The target was an antibiotic biosynthesis monooxygenase from Alteromonadales. An antibody Fv was modelled against a site formed largely by loops and the edges of adjoining helices, where charged side chains lay among aromatic and aliphatic ones.

Target sequence: MITRKWTAPIPTSKRDEYIDYIMQTGFADYKSTKGNIGAFLTLEEKDNKLYFTTLTFWDSYESIKNFAGENYHLAKYYPKDDDFLIDKPKYVEHQEVVYGNSEAIRMDT

Starting Fv: VH: QVQLVQSGAELKKPGASVKLSCKASGYTFTDYLMSWVKQATGQGLEWIGEIDPEEGYTYYNEKFKGRATLTADKSTSTAYMELRSLRSEDSAVYFCARAGLSGGLDIWGTGTTVTVSS VL: DIQMTQSPSSLSASVGDRVTITCKASDHINDFLAWYQQKPGQAPRLLISGADKLQTGVPSRFSGSGTGKDYTLTISSLQPEDFATYYCQQSRNFPATFGGGTKVEIK

Here is the predicted structure of the unmutated complex.
């Protein structure tokens, strides 16, 4: 199991609008991609910005490629991301999960 | 002004090699990927490969793997494509193109014409 | 390799016509699709990326749509400067294949 982690800042005033947008784009695509195990959207306010993180879980690198394309180390951006993001990282982080002990957590129920 | 300036036309014999250059200006060269595209006369577009200038990673169309070599020089903001063992079917216009972060090739060079004739 | 089947290969149209061009991918490409315009003697120009994102400076009469394997470029009211060849390209898998092109000619 592999995590894919992306973090980027947005203006604090655009919090709810961005959440709606990323639910329609990135999170919809996670849910529809075979081999995605789960996804979390987290936020942290610092330096007068909101830092959003997508933390996603995948059964293989092949499944990540189904989402992100062959060059999967690159971040994937959607058409209106430029309306929100203060900065766009070029790369995302991938890490192997060597241990987990948790029931699924759902915030949409 | 974002530009990709490509090297001049090349006339080559079969079996020779060619090294084409693509100089980027008006943007941070290492922030974007660089693709190379072939267009033979009266034909469509064919993707050759791609390089990440920051890390040096390359990806090739298998049709060109073993004959094409992509390199990048960060200090001069210049991408290169070398094509070895030239054949008459390699006669084409060769474009470099910058890959946008949202996908797609958003900035193109004007192309370099390579002619291979005996 | 993902093959891109573009249709029609050519069409004739009049100024003011609505034009549609389609691309079908041999496998799902998850909106990793771009549309280009090319005029004779020129490099291609990116019109649309991400299946439906209109590029800066591209007229609003151009639009992209589709999902999965099936994608469409639409020109809502053809102008004289729109007579060109159009290509789609997928970038989901390497090689990042192009469609065969659609030549749009004056009727």
């Amino acid at each position: 199991m592999i995590t894919r982690k992306w973090t980027a800042p947005i203006p604090t005033s655009k919090r709810d609008e961005y959440i709606d947008y990323i639910m329609q784009t990135g999170f919809a695509d996670y849910k529809s991609t075979k081999g995605n195990i789960g996804a979390f959207l987290t936020l942290e306010e610092k330096d007068n910005k909101l830092y959003f993180t997508t933390l996603t879980f995948w059964d293989s690198y092949e499944s990540i490629k189904n989402f992100a394309g062959e060059n999967y180390h690159l971040a994937k951006y959607y058409p209106k991301d430029d309306d929100f993001l203060i900065d766009k990282p070029k790369y995302v982080e991938h890490q192997e999960v060597v241990y987990g002990n948790s029931e699924a957590i759902r915030m949409d129920t | 002004q974002v530009q990709l300036v490509q090297s001049g036309a090349e006339l080559k014999k079969p079996g020779a090699s060619v090294k084409l250059s693509c100089k980027a200006s008006g943007y941070t060269f290492t922030d974007y990927l660089m693709s190379w595209v072939k267009q033979a006369t009266g034909q469509g577009l064919e993707w050759i490969g791609e390089i990440d200038p920051e890390e040096g990673y390359t990806y090739y169309n298998e049709k060109f793997k073993g004959r094409a070599t992509l390199t990048a020089d960060k200090s001069t903001s210049t991408a290169y494509m070398e094509l070895r063992s030239l054949r008459s079917e390699d006669s084409a216009v060769y474009f470099c193109a910058r890959a946008g972060l949202s996908g797609g090739l958003d900035i193109w060079g004007t192309g370099t014409t390579v002619t291979v004739s005996s | 390799d993902i093959q891109m089947t573009q249709s029609p290969s050519s069409l004739s149209a009049s100024v003011g016509d609505r034009v549609t061009i389609t691309c079908k991918a041999s496998d799902h490409i998850n909106d990793f699709l771009a549309w280009y315009q090319q005029k004779p003697g020129q490099a291609p120009r990116l019109l649309i990326s991400g299946a439906d994102k209109l590029q800066t400076g591209v007229p609003s009469r151009f639009s992209g749509s589709g999902t999965g394997k099936d994608y469409t470029l639409t020109i809502s009211s053809l102008q004289p400067e729109d007579f060109a060849t159009y290509y789609c390209q997928q970038s989901r898998n390497f090689p990042a294949t192009f469609g065969g092109g659609t030549k749009v000619e004056i009727k």

All structures and outcomes described here came from computation, and no affinity was measured. Antibody residues carry the prefix HC (heavy chain) or LC (light chain) and are numbered sequentially along each chain; unprefixed residues belong to the target. Each candidate was compared with its parent, the best design up to that point.

The first candidate combined HC L33V with LC N30P and LC N93S. HC Leu33 had rested against Leu74, LC Asn30 had hydrogen-bonded to the Asn66 backbone, and LC Asn93 had grazed Glu70. The predicted effect was strongly negative. No reliable binding mode emerged, so the cause remained uncertain, although valine shortens a hydrophobic side chain and proline both removes an amide and constrains its loop.

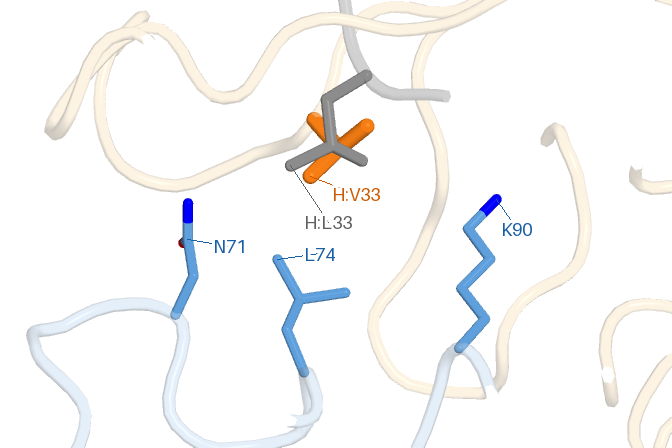
HC L33V near Asn71, Leu74 and Lys90, with the old side chain gray, the new one orange and target residues blue. Throughout, dashed lines are the polar contacts of just the one model drawn; the text counts only contacts that most of the models share.

LC F32E, in CDR-L1, replaced a ring that lay against Phe67, Ala68 and Lys76. This candidate was predicted to bind more weakly. It could not be placed with confidence, but glutamate probably made a poor substitute for aromatic packing, even beside a lysine.

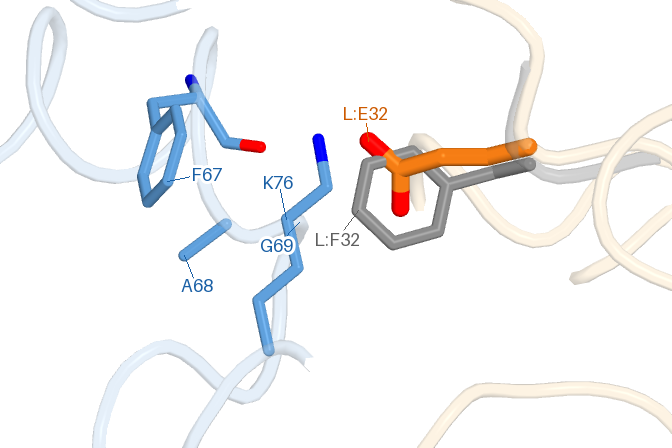
LC F32E overlaid on the parent's pose, with Phe67, Ala68, Gly69 and Lys76.

HC L101V shortened a CDR-H3 side chain that packed against Tyr77. Predicted binding was essentially unchanged. Valine only brushed the tyrosine, suggesting that close packing there contributed little in this pose.

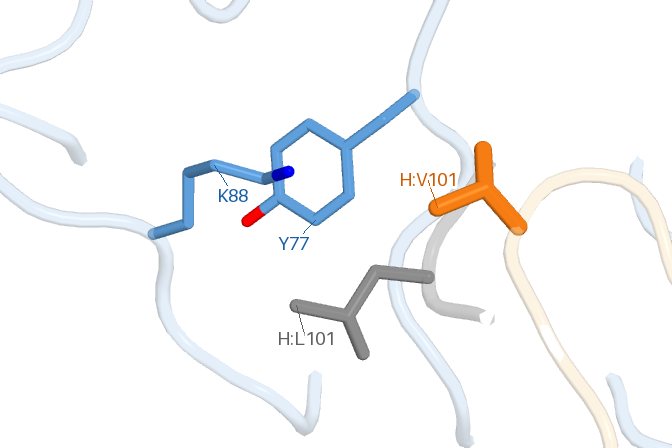
HC L101V beside Tyr77 and Lys88.

LC R92L, in CDR-L3, removed an arginine that lay against Asn66, hydrogen-bonded to it, and formed a main-chain hydrogen bond with Glu70. The candidate came out level in the prediction. Leucine kept only the main-chain bond, so the contacts with Asn66 appeared dispensable.

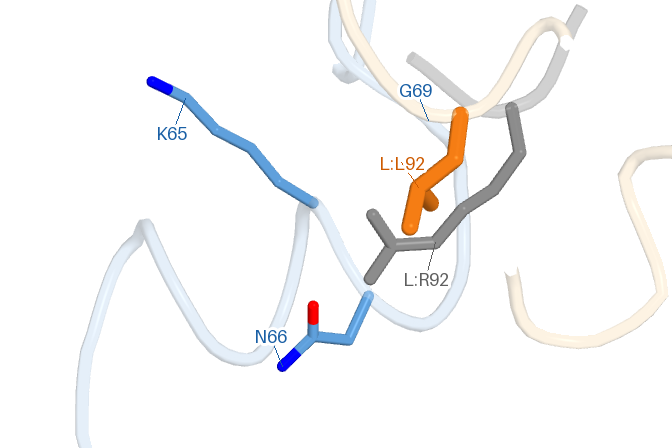
LC R92L with Lys65, Asn66 and Gly69.

HC G104Y placed a large ring at a CDR-H3 position that had no consistent target contact. This candidate came out far ahead in the prediction and became the parent. The tyrosine only skimmed Asp82, but the pose shifted. HC Tyr57 gained packing with Asn71, HC Tyr59 with Glu70 and HC Leu101 with Lys90, while LC Lys53 lost its packing with Pro79 and LC Phe94 with Glu70. The benefit was probably indirect, perhaps because replacing a flexible glycine changed how the loop seated the antibody.

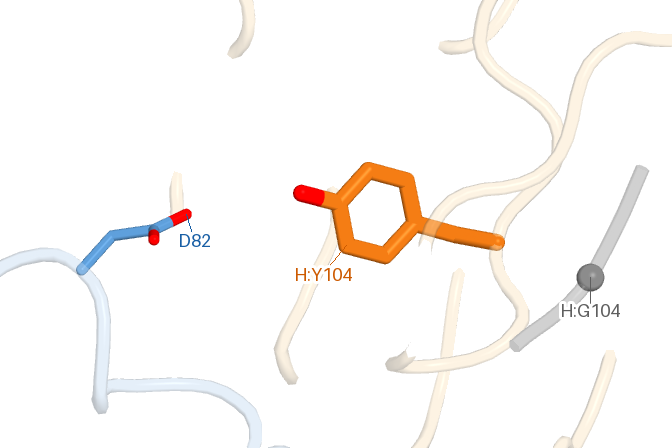
HC G104Y and Asp82.

The next candidate joined HC Y59L and HC L101M to LC D31E. In the parent, HC Tyr59 had contacted Gly69 and Glu70, HC Leu101 had met Leu74, Tyr77 and Lys90, and LC Asp31 had leaned on Pro79. The predicted effect was positive, and all three replacements were carried forward. HC Leu59 retained Glu70, HC Met101 kept the same partners, and LC Glu31 lightly touched Pro79 and Lys80. Packing was lost between HC Tyr57 and Asn71 and between LC Phe94 and Gly69. These contacts did not explain the gain, nor could any one replacement be credited.

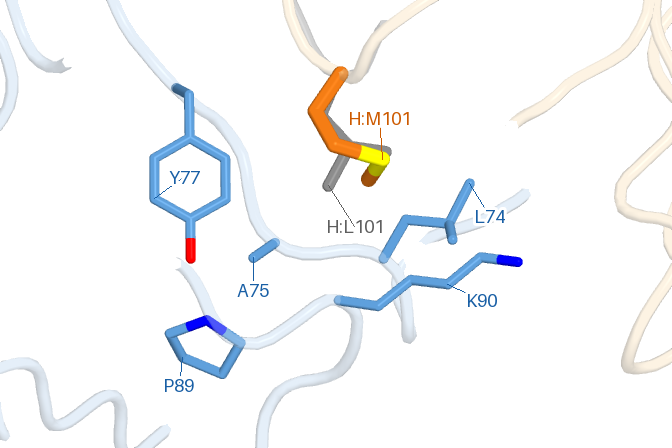
HC L101M among Leu74, Ala75, Tyr77, Pro89 and Lys90.

HC Y57T was then combined with LC E31F and LC F32K. HC Tyr57 had packed against His73, LC Glu31 had brushed Pro79 and Lys80, and LC Phe32 had covered Tyr78 and Pro79. The candidate was predicted to bind much more weakly, and its model gave no trustworthy contacts. Removing two packed aromatic rings was a plausible cause, in keeping with the earlier charged replacement of LC Phe32.

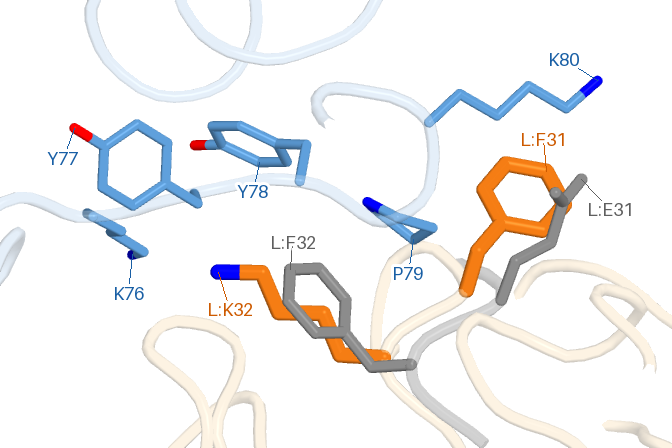
LC F32K and LC E31F along the target segment from Lys76 to Lys80.

HC G103S altered another CDR-H3 glycine that lacked a regular partner on the target. The predicted effect was neutral, and the parent was retained. Serine likewise made no lasting contact. Elsewhere, LC Glu31 settled against Pro79 while HC Ser102 lost its hydrogen bond to the Tyr77 backbone, changes that may have offset each other.

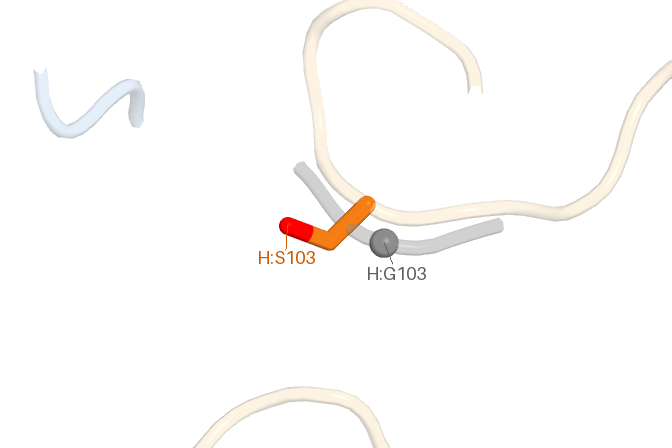
HC G103S, with no target residue near enough to be drawn.

HC D31Y and HC D52T were introduced together. HC Asp31 had only just reached Lys90, whereas HC Asp52, in CDR-H2, had formed a salt bridge with that lysine and a hydrogen bond with Tyr91. The pair came out far behind in the prediction. HC Tyr31 remained peripheral, and HC Thr52 exchanged both polar interactions for packing against Leu74. Although HC Glu55 picked up a hydrogen bond to Tyr91, the salt bridge was not replaced, making it the likeliest cost.

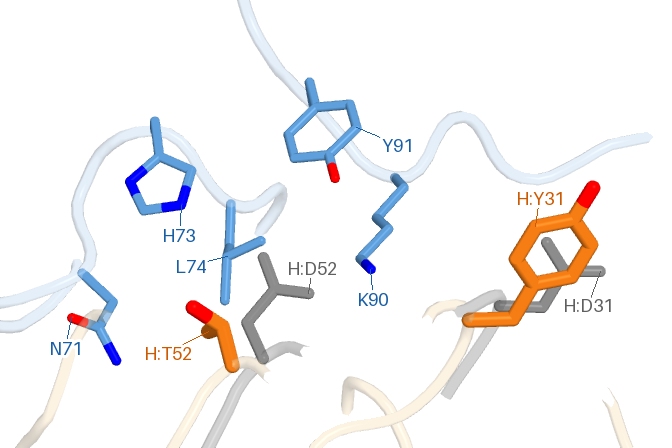
HC D52T and HC D31Y with Asn71, His73, Leu74, Lys90 and Tyr91.

Another candidate paired LC N30R with LC R92Y. LC Asn30 had been in marginal contact with Pro79, and LC Arg92 had formed a salt bridge with Asp29 while lying close to the similarly charged Lys76. The candidate was predicted to bind more tightly and became the parent. LC Arg30 packed against Asp29, formed a salt bridge with it and hydrogen-bonded to the Gln24 backbone. LC Tyr92 added packing and a hydrogen bond to Asp29, while LC Phe32 gained contact with Tyr77 and LC Phe94 with Gly69. Together, the replacements may have preserved the charge pairing with Asp29 while relieving repulsion from Lys76.

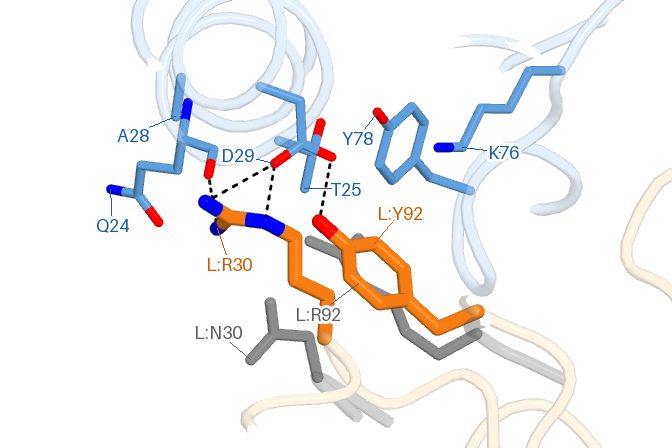
LC N30R and LC R92Y with Gln24, Thr25, Ala28, Asp29, Lys76 and Tyr78.

HC M101V was accompanied by LC G50F in CDR-L2. The methionine had spanned Leu74, Tyr77 and Lys90, and the glycine had scarcely met Pro79. Predicted binding was far weaker. HC Val101 reached only Tyr77, and LC Phe50 pressed against Pro79. Contacts appeared around Glu70 and Asn71, but HC Ser102 lost its bond to Tyr77, LC Asp52 its salt bridge with Lys80, and LC Tyr92 its packing with Asp29. Because valine had been tolerated in the starting pose, either reach now mattered more or the added phenylalanine disturbed the fit, and possibly both.

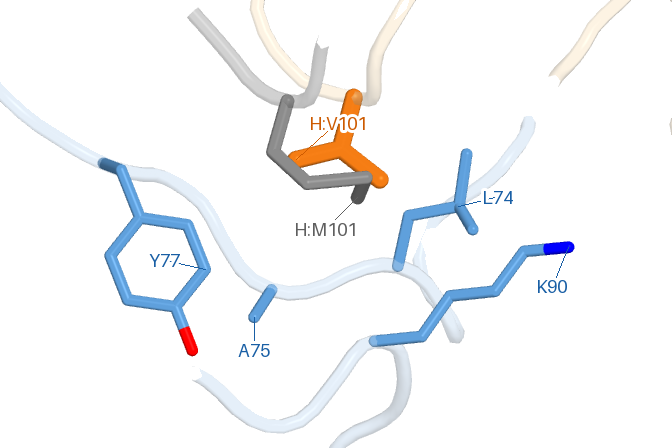
HC M101V with Leu74, Ala75, Tyr77 and Lys90.

LC K53I removed a CDR-L2 lysine that lay alongside Lys80 and formed a salt bridge with Asp83. The prediction hardly moved, and the replacement was not kept. Isoleucine preserved the packing without the salt bridge, which implied that this ion pair added little.

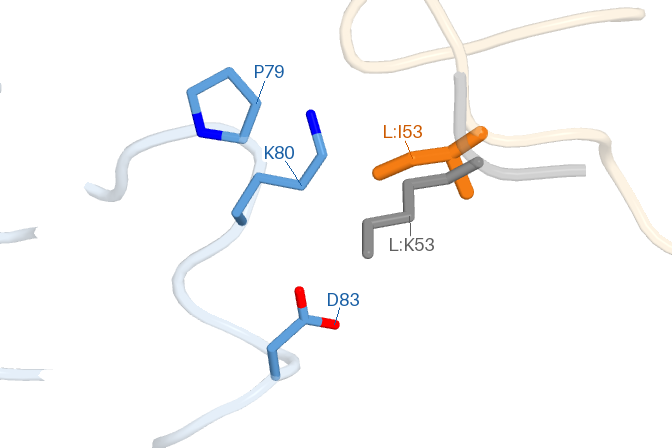
LC K53I near Pro79, Lys80 and Asp83.

HC D52V and HC L59F both altered CDR-H2, where the aspartate had bonded to Lys90 and Tyr91 and the leucine had rested on Glu70. The predicted effect was negative. HC Val52 packed against Leu74, HC Phe59 still met Glu70, and HC Glu50 gained a hydrogen bond to Asn71. As with threonine, packing apparently failed to make up for the carboxylate of HC Asp52, although neither replacement was tested alone.

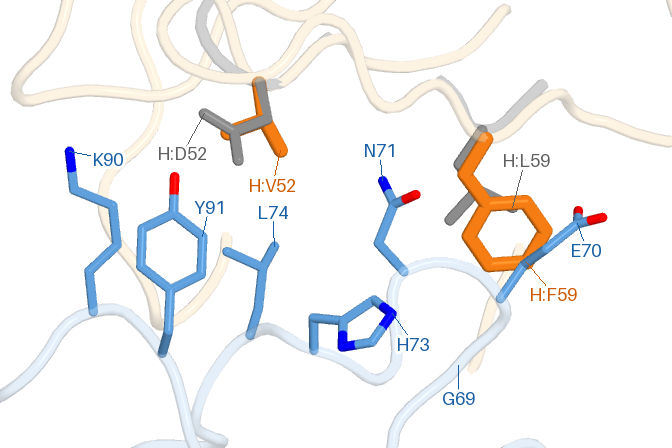
HC D52V and HC L59F with target residues including Glu70, Asn71, Leu74, Lys90 and Tyr91.

HC M101F and LC R30V changed the methionine lying across Leu74, Tyr77 and Lys90 and the arginine engaging Gln24 and Asp29. This candidate came out behind in the prediction. HC Phe101 kept only Tyr77, LC Val30 contacted Tyr78 instead of the arginine's partners, and LC Tyr92 no longer packed against Asp29. The lost salt bridge, a poorer fit of the rigid ring, or both could have been responsible.

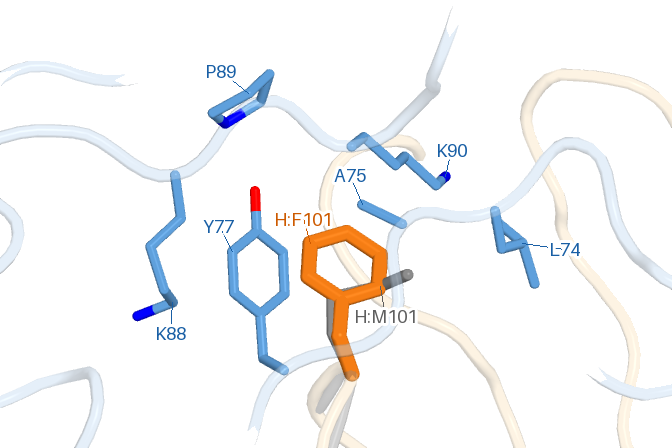
HC M101F with target residues including Leu74, Tyr77 and Lys90.

A further candidate carried HC D31E, LC R30G and LC F32Y. HC Asp31 had grazed Lys90, LC Arg30 had bonded to Gln24 and Asp29, and LC Phe32 had lain against Tyr77, Tyr78 and Pro79. It was predicted to bind more weakly. HC Glu31 stayed marginal, and LC Tyr32 kept the ring's packing while adding a hydrogen bond to the Tyr77 backbone, but LC Gly30 merely brushed Pro79. HC Met101 also lost Leu74, and the hydrogen bonds from HC Ser102 to Tyr77 and from LC Tyr92 to Asp29 disappeared. Disengagement from Asp29 was again a plausible contributor.

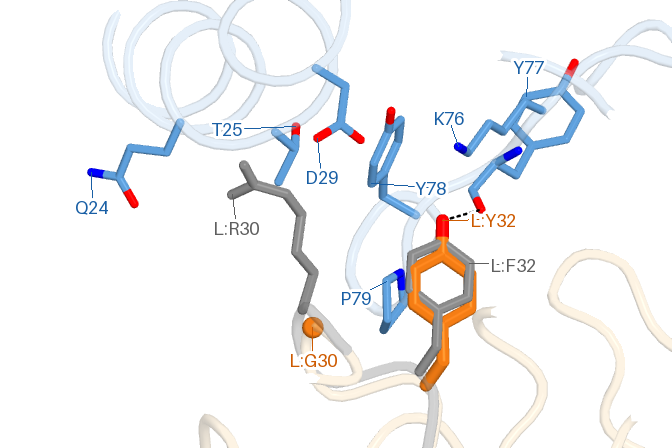
LC F32Y and LC R30G with target residues including Gln24, Asp29, Tyr77, Tyr78 and Pro79.

The best design overall carried HC Y59L, L101M and G104Y together with LC N30R, D31E and R92Y. Its interface was modelled with confidence, and it was predicted to bind far more tightly than the starting Fv.

Final Fv: VH: QVQLVQSGAELKKPGASVKLSCKASGYTFTDYLMSWVKQATGQGLEWIGEIDPEEGYTLYNEKFKGRATLTADKSTSTAYMELRSLRSEDSAVYFCARAGMSGYLDIWGTGTTVTVSS VL: DIQMTQSPSSLSASVGDRVTITCKASDHIREFLAWYQQKPGQAPRLLISGADKLQTGVPSRFSGSGTGKDYTLTISSLQPEDFATYYCQQSYNFPATFGGGTKVEIK

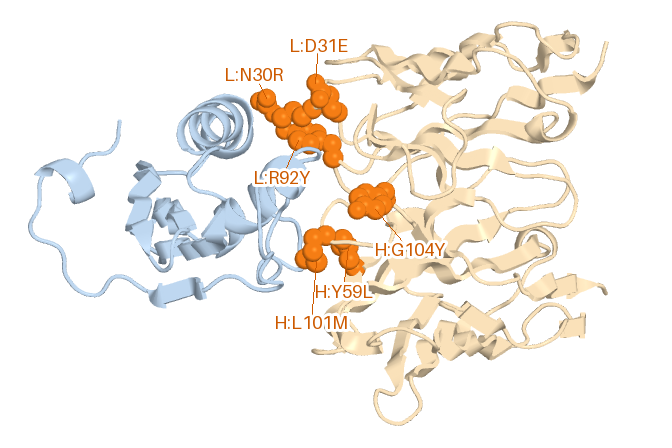
The whole final complex, with the target pale blue, the antibody pale orange and side chains that differ from the start as orange spheres.

The predictions favored a binder that packed against the loop from Leu74 to Pro79 and matched the charges around it. On the heavy-chain side, this meant carboxylates at HC Asp52 and HC Glu54 facing Lys90 and Tyr91, an aliphatic HC Leu33 against Leu74, and a long, flexible HC Met101 spanning Leu74, Tyr77 and Lys90. HC Tyr104 gave the only gain traceable to a single replacement, apparently through its effect on the pose. On the light-chain side, the models favored an aromatic LC Phe32 over Tyr77 to Pro79, with a positive LC Arg30 and a hydrogen-bonding LC Tyr92 converging on Asp29. The acidic LC Glu31 and LC Asp52 paired with Lys80, whereas LC Lys53 and HC Gly103 tolerated the replacements tried. The predictions argued against charge in place of LC Phe32 and, on the evidence of combined replacements only, against neutralizing HC Asp52, shortening LC Arg30, or exchanging HC Met101 for valine or phenylalanine.